Engineer: Which surface does this nanobody cover on its target, large ribosomal subunit protein bL28 from Zymomonas mobilis?

Target: MSRICELTGKGRQVGNNVSHANNRTKRTFLPNLQNVTLISDALGKGVTLRVSTHGLRSVEHVGGLDNWLLKTKNEKLSTRALKVKREVAKKLAAA

Starting binder: EVQLLESGGGEVQPGGSLRLSCAASGFSVSDYYMSWYRQAPGKQREWVSTINDGGSIYYAESVKGRFTISRDNAKNTLYLQMSSLRAEDTAVYYCAAIDARRANYIGMREEDYDYWGQGTLVTVKP

Predicted complex (target, then binder):
């Protein structure tokens, strides 16, 4: 079963049979996924998501989950992340 | 020496309430992010709630509105008031601490915590 980064929806990549003489020597494209509790200040809650190291660093770079969600196009978000984005946007509109 | 000692677990009927305590020694709870985690049988440990050194409070969606985290800095103790308990809340509850100077506010991982208690069992059954 594919494992999916719950920020971007990118899943475990099934590797192909490549020779070791190829510069594409990667045998598998399993992202290193970790359970991380990401804080949403807008929602006043934590969201525990399975995320890649790259995904976590992206969120850190823009200063938090809310900022990252609002800056990221909907089609680039996982189903779970898009749901959180919609909650964040609704909360901020009601303020 | 550092210790986190949980207490207050027990059996309770659905809809009931319990108050968990976590007495800390060897550090000041006011300098730490203090968290509750829980682990149901056969499942991974999951985050429940955090109170940071500045007093900001966060909950997992599954417990928001039913659980209240608090701390008493004078008693150096962390609390979790649980109400409207359900069968799915049955778990061993752990308190955990990470030094606020080292805490990654944006994303907290279990491996980042400095100290863990031994846990207290909460069982919700009729």
């Amino acid at each position: 079963m594919s494992r999916i980064c719950e920020l971007t929806g990118k899943g475990r990549q099934v590797g192909n049979n490549v020779s070791h003489a190829n510069n594409r020597t990667k045998r598998t494209f399993l992202p290193n996924l970790q359970n991380v509790t990401l804080i949403s200040d807008a929602l006043g809650k934590g969201v525990t998501l399975r995320v890649s190291t790259h995904g976590l660093r992206s969120v850190e770079h823009v200063g938090g989950l809310d900022n990252w969600l609002l800056k990221t196009k909907n089609e680039k978000l996982s189903t779970r992340a898009l749901k959180v984005k919609r909650e964040v946007a609704k909360k901020l509109a009601a303020a | 020496e550092v210790q986190l000692l949980e207490s207050g677990g027990g059996e309770v009927q659905p809809g009931g309430s319990l108050r968990l305590s976590c007495a800390a020694s060897g550090f000041s709870v006011s300098d730490y992010y203090m968290s509750w985690y829980r682990q149901a049988p056969g499942k991974q440990r999951e985050w429940v709630s955090t109170i940071n050194d500045g007093g900001s409070i966060y909950y997992a969606e599954s417990v928001k509105g039913r659980f209240t985290i608090s701390r008493d800095n004078a008693k150096n103790t962390l609390y979790l008031q649980m109400s409207s308990l359900r069968a799915e809340d049955t778990a061993v509850y752990y308190c955990a601490a990470i030094d606020a100077r080292r805490a990654n506010y944006i994303g907290m991982r279990e491996e980042d915590y400095d100290y863990w208690g031994q846990g207290t069992l909460v069982t919700v059954k009729p």

Analyst: It covers a stretch of beta strands and the neighbouring helices and loop. Binder CDR3 pairs backbone to backbone with target T37 and I39, while CDR2 and the framework lie around target K45 and G46. Numbering is sequential along each chain, with no antibody scheme. All structures and binding effects here are computed, not measured. Each mutant is compared with the working design, the best so far, and its changes are kept only if it ranks better.

Engineer: What does N104→T do in the binder's CDR3?

Analyst: N104 hydrogen bonds to target E60. With threonine, predicted affinity decreases. The mutant has no reliable modelled placement, but threonine's polar group sits closer to the backbone and may not reach the glutamate.

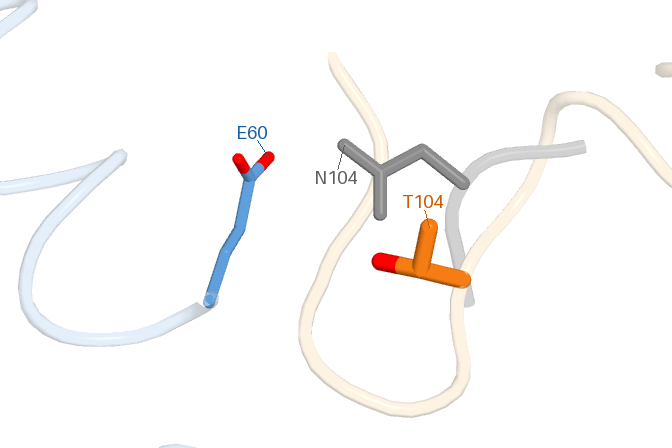
N104→T near target E60, with the old side chain gray, the new one orange and target residues blue. Each close-up shows one of several predicted models, with close polar atoms joined by dashes; the text counts only contacts that most of the models share.

Engineer: What about Y58→K with R109→H?

Analyst: Y58, in CDR2, rests against target I39 and K45 and hydrogen bonds to D41. R109, in CDR3, hydrogen bonds to target Q34 and lies against it and V36. The mutant ranks worse. Its binding geometry is uncertain, and losing either set of contacts could be responsible.

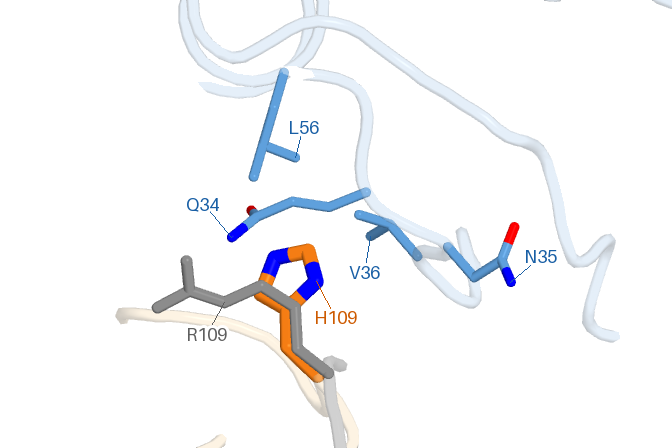
R109→H overlaid on the earlier design's pose, near target Q34, N35, V36 and L56.

Engineer: And if R109→H comes with Y58→M?

Analyst: The same contacts are at stake, around target I39 and Q34. This pair comes out behind in the prediction, with no dependable pose. Methionine is hydrophobic but lacks tyrosine's ring and hydroxyl. That may matter, though the shared histidine could explain both results.

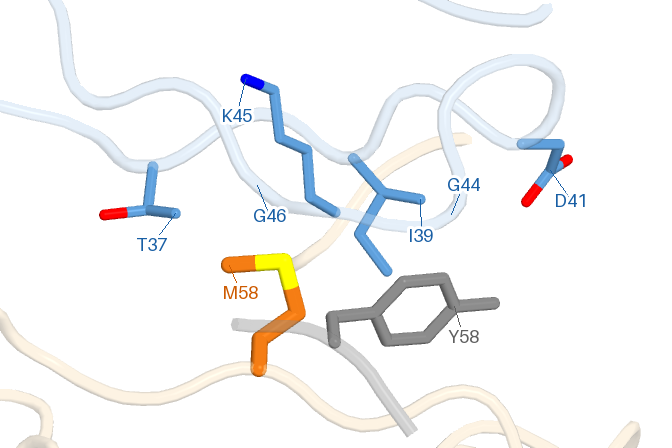
Y58→M among target I39, D41, K45 and their neighbours.

Engineer: How do Y105→F and I106→L fare in CDR3?

Analyst: Y105 leans on target I39 and hydrogen bonds to D41. I106 pairs its backbone with target I39 and sits against E60, G63 and G64. The predicted effect is negative, and the new contacts are unclear. The missing hydroxyl or leucine's different branching might disturb the fit.

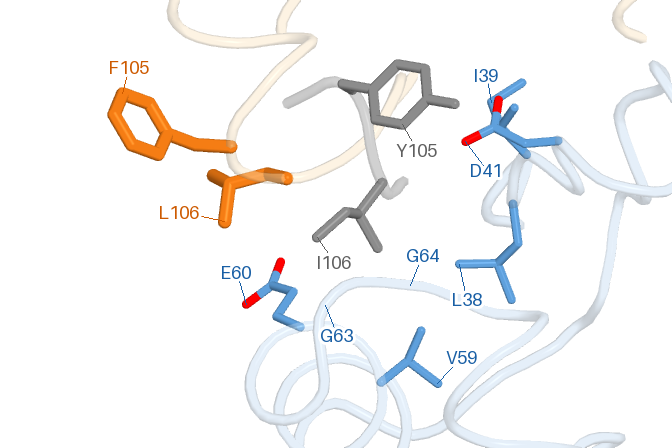
Y105→F and I106→L overlaid on the earlier design's pose, near target I39, D41, E60, G63 and G64.

Engineer: Suppose I106→L is paired with G107→D.

Analyst: I106 has those same contacts, and G107 only grazes target V36, T37 and L38. Predicted affinity decreases. No clear pose emerges, but a carboxylate would probably be uncomfortable beside that largely hydrophobic patch. The leucine may also contribute.

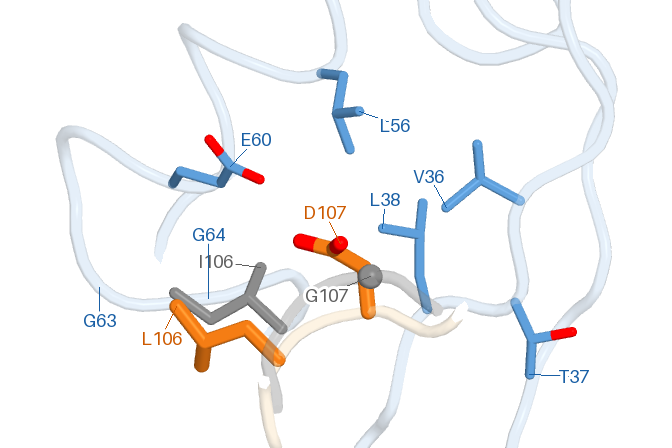
I106→L and G107→D near target V36, L38, L56 and E60.

Engineer: What happens with I106→Y and M108→L?

Analyst: I106 covers target E60, G63 and G64. M108 makes a backbone hydrogen bond with target T37 and presses against T37 and I39. The mutant comes out ahead in the prediction and becomes the working design. Y106 keeps isoleucine's contacts, L108 keeps just the backbone bond, and binder K64 gains a hydrogen bond to the backbone of target G44. A flat ring may suit the backbone exposed by two glycines, but neither change can be credited alone.

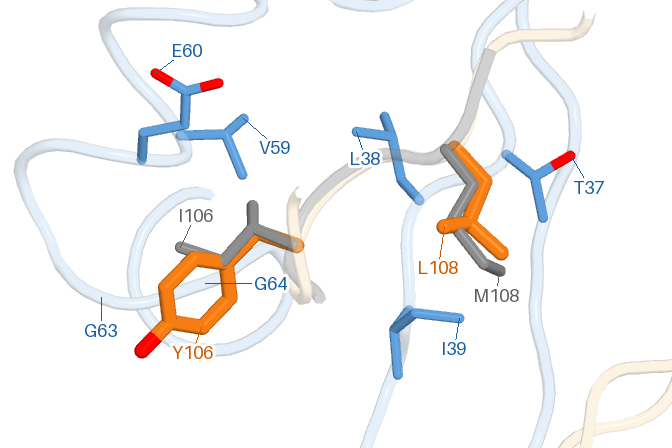
I106→Y and M108→L near target T37, I39, E60, G63 and G64.

Engineer: From there, what do L108→N and E111→N do?

Analyst: L108 holds the backbone bond to target T37, while E111, further along CDR3, hardly reaches target Q34. The pair ranks worse. Both asparagines preserve those contacts. Binder R109 gains packing against target L56, and binder E110 a backbone bond with target N35, but Y106 loses its packing against target E60. The loop may settle less favorably despite the added contacts.

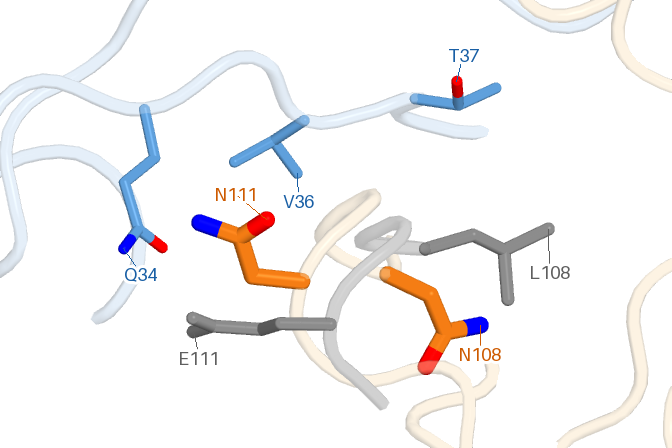
L108→N and E111→N beside target Q34, V36 and T37.

Engineer: How about Y58→N with L108→S?

Analyst: Y58 spans target I39, D41 and K45, and L108 pairs with target T37. Predicted affinity decreases sharply, and the binder cannot be placed with confidence. Two small polar side chains probably leave the surface around target I39 poorly covered.

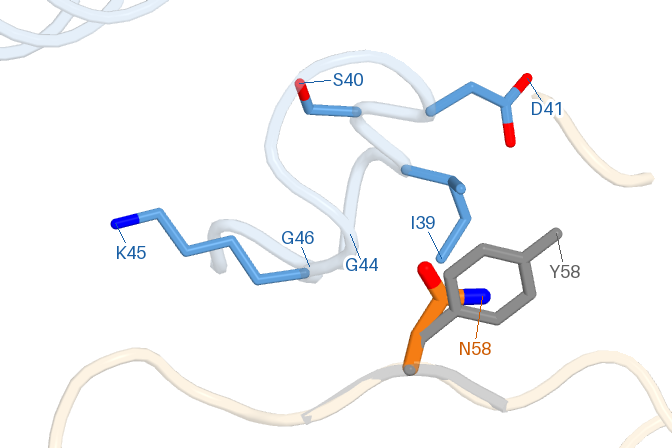
Y58→N overlaid on the earlier design's pose, near target I39, D41 and K45.

Engineer: And N104→H with Y105→K?

Analyst: In the working design, N104 and Y105 hydrogen bond to target E60 and D41, respectively. The predicted effect is strongly negative. There is no trustworthy structure to explain it. Histidine may fit poorly where asparagine meets E60, but its effect cannot be separated from the lysine's.

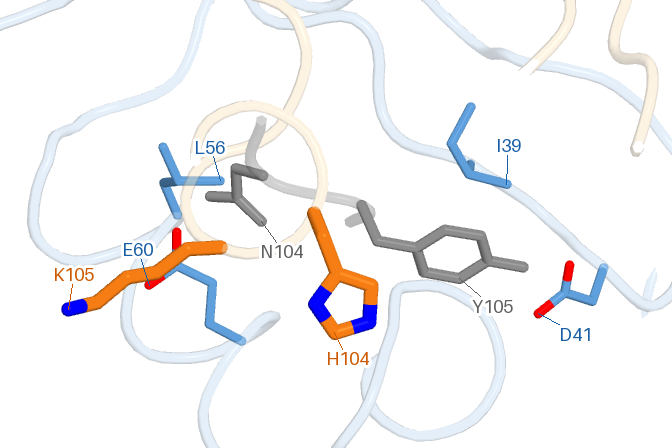
N104→H and Y105→K overlaid on the earlier design's pose, near target I39, D41, L56 and E60.

Engineer: What follows from Y105→E and L108→V?

Analyst: Y105 bonds to target D41, and L108 to the backbone of target T37. This mutant comes out far behind in the prediction, its placement unresolved. Glutamate could repel D41, and the shorter, beta-branched valine may not fill leucine's space.

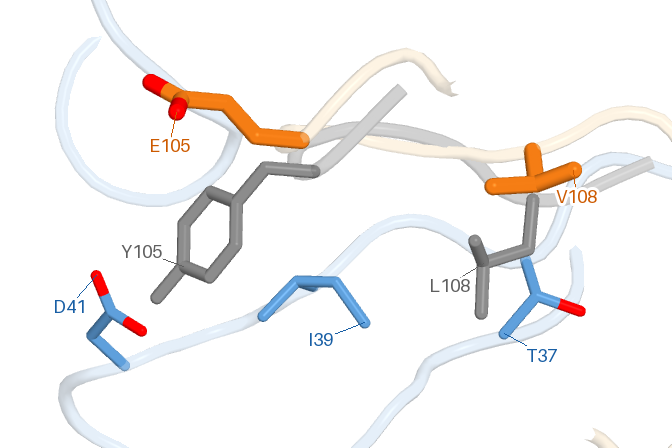
Y105→E and L108→V beside target T37, I39 and D41.

Engineer: What if CDR2 takes Y58→D and Y59→D?

Analyst: Y58 contacts target I39, D41 and K45, and Y59 shares a backbone hydrogen bond with target G46. The mutant ranks far worse. Its contacts cannot be assigned reliably, but removing two rings while adding negative charge near target D41 is a plausible cause.

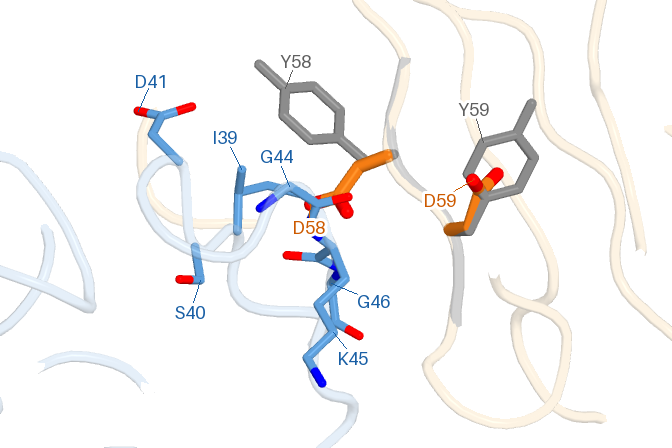
Y58→D and Y59→D overlaid on the earlier design's pose, near target I39, D41, K45 and G46.

Engineer: How does Y105→L with Y106→F compare?

Analyst: Y105 bonds to target D41, while Y106 pairs with target I39 and covers E60, G63 and G64. Here the predicted effect is negative. L105 makes no consistent contact. F106 retains the packing but loses the backbone bond, and binder R109 stops resting against target Q34. The loop may shift along the strand, through either change.

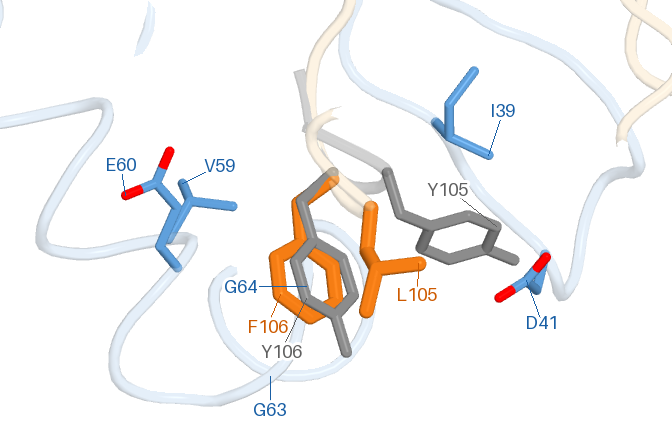
Y105→L and Y106→F near target I39, D41, E60, G63 and G64.

Engineer: What does G107→Y do by itself?

Analyst: G107 merely brushes target V36, T37, L38 and L56. Predicted affinity increases greatly, and this becomes the working design. Y107 lies against target V36, L38 and L56, although binder R109 gives up its packing with target Q34. The ring probably buries a hydrophobic patch that glycine, with no side chain, leaves open.

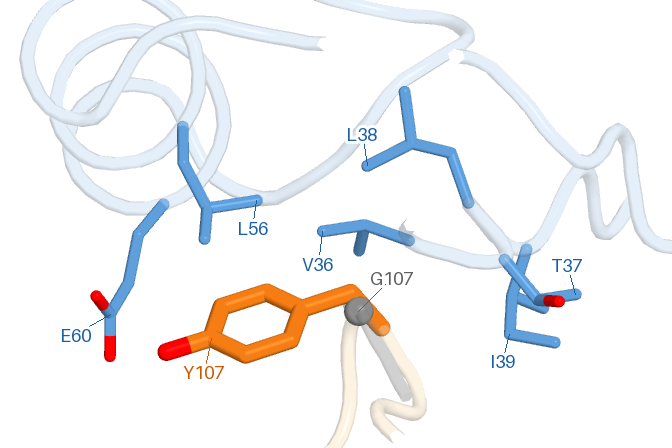
G107→Y among target V36, L38, L56 and E60.

Engineer: And Y107→R?

Analyst: That replaces the ring covering target V36, L38 and L56. Arginine comes out behind in the prediction, so tyrosine stays. R107 forms a salt bridge with target E60 but loses the packing. Charged groups are already well served by water, so pairing them may be worth less than covering the hydrophobic patch.

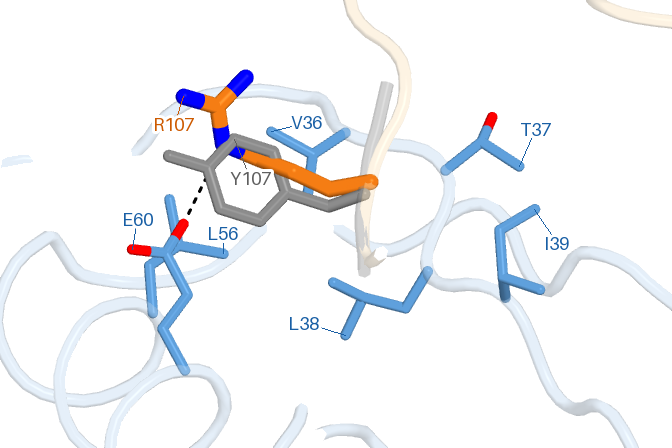
Y107→R among target V36, L38, L56 and E60.

Engineer: What about L108→G?

Analyst: L108's one steady contact is its backbone bond with target T37. The mutant ranks far worse and has no well-defined pose. Glycine could make the same bond, so the contacts alone do not explain this. Its flexibility may loosen the paired stretch of CDR3, or leucine's bulk may support the loop.

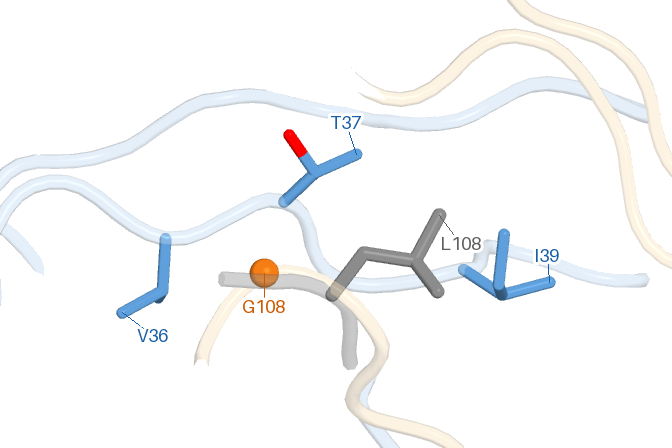
L108→G beside target V36, T37 and I39.

Engineer: How do Y105→R and E111→K fare together?

Analyst: By now Y105 only skims target I39, and E111 scarcely meets target Q34. The predicted effect is positive, and both changes join the working design. The new residues remain just as peripheral, while binder L108 gains packing against target I39. Direct contacts explain little. Added positive charge might complement target D41 and E60 at a distance, or the loop might sit better, and neither change is isolated.

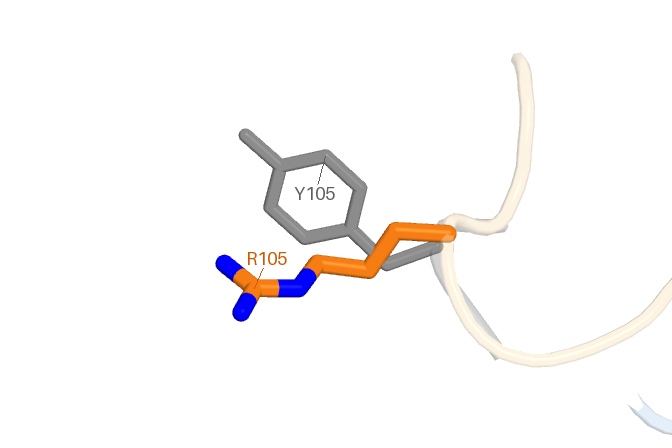
Y105→R, with no target residue close enough to be drawn.

Engineer: Which design is best overall?

Analyst: The one carrying Y105→R, I106→Y, G107→Y, M108→L and E111→K. It ranks far better than the start, and its interface is predicted with confidence.

Final binder: EVQLLESGGGEVQPGGSLRLSCAASGFSVSDYYMSWYRQAPGKQREWVSTINDGGSIYYAESVKGRFTISRDNAKNTLYLQMSSLRAEDTAVYYCAAIDARRANRYYLREKDYDYWGQGTLVTVKP

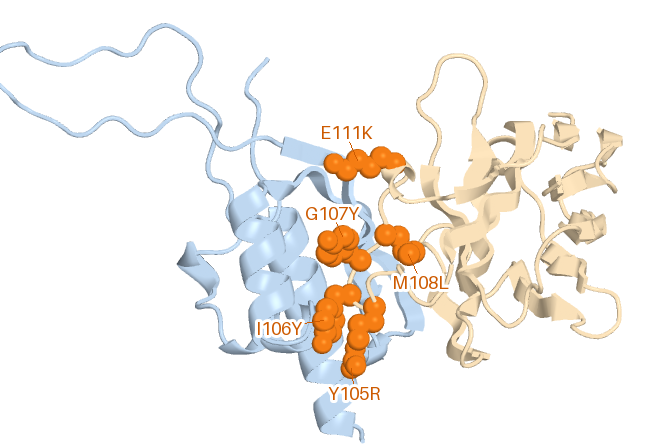
The final complex, with the target pale blue, the binder pale orange and side chains that differ from the start as orange spheres.

Engineer: So what does this target want from a binder?

Analyst: The predictions favor a CDR3 whose backbone pairs with target I39 and T37 through binder positions 106 and 108, with substantial side chains along that stretch. The clearest preference is tyrosine at 107, over target V36, L38 and L56. Tyrosine at 106 covers target E60, G63 and G64, and leucine at 108 meets target I39, though their benefit appears only as a pair.

Around that core, they favor keeping binder N104 for its hydrogen bond to target E60, and binder R109 for target Q34 and V36. In CDR2, Y58 offers a ring for target I39 and a hydrogen bond to D41, while Y59 pairs with the backbone of target G44 and G46. Support for keeping these last three binder residues comes from paired changes. Framework W47, E61 and K64 add packing, a salt bridge and a hydrogen bond, but no mutant tests them. Peripheral binder positions 105 and 111 accept basic residues in the final design.

The predictions argue against threonine at binder position 104, glycine at 107 or 108, and trading the ring at 107 for a salt bridge. Less directly, they disfavor small polar residues at 58 and 108, and acidic ones facing target D41 or the hydrophobic patch.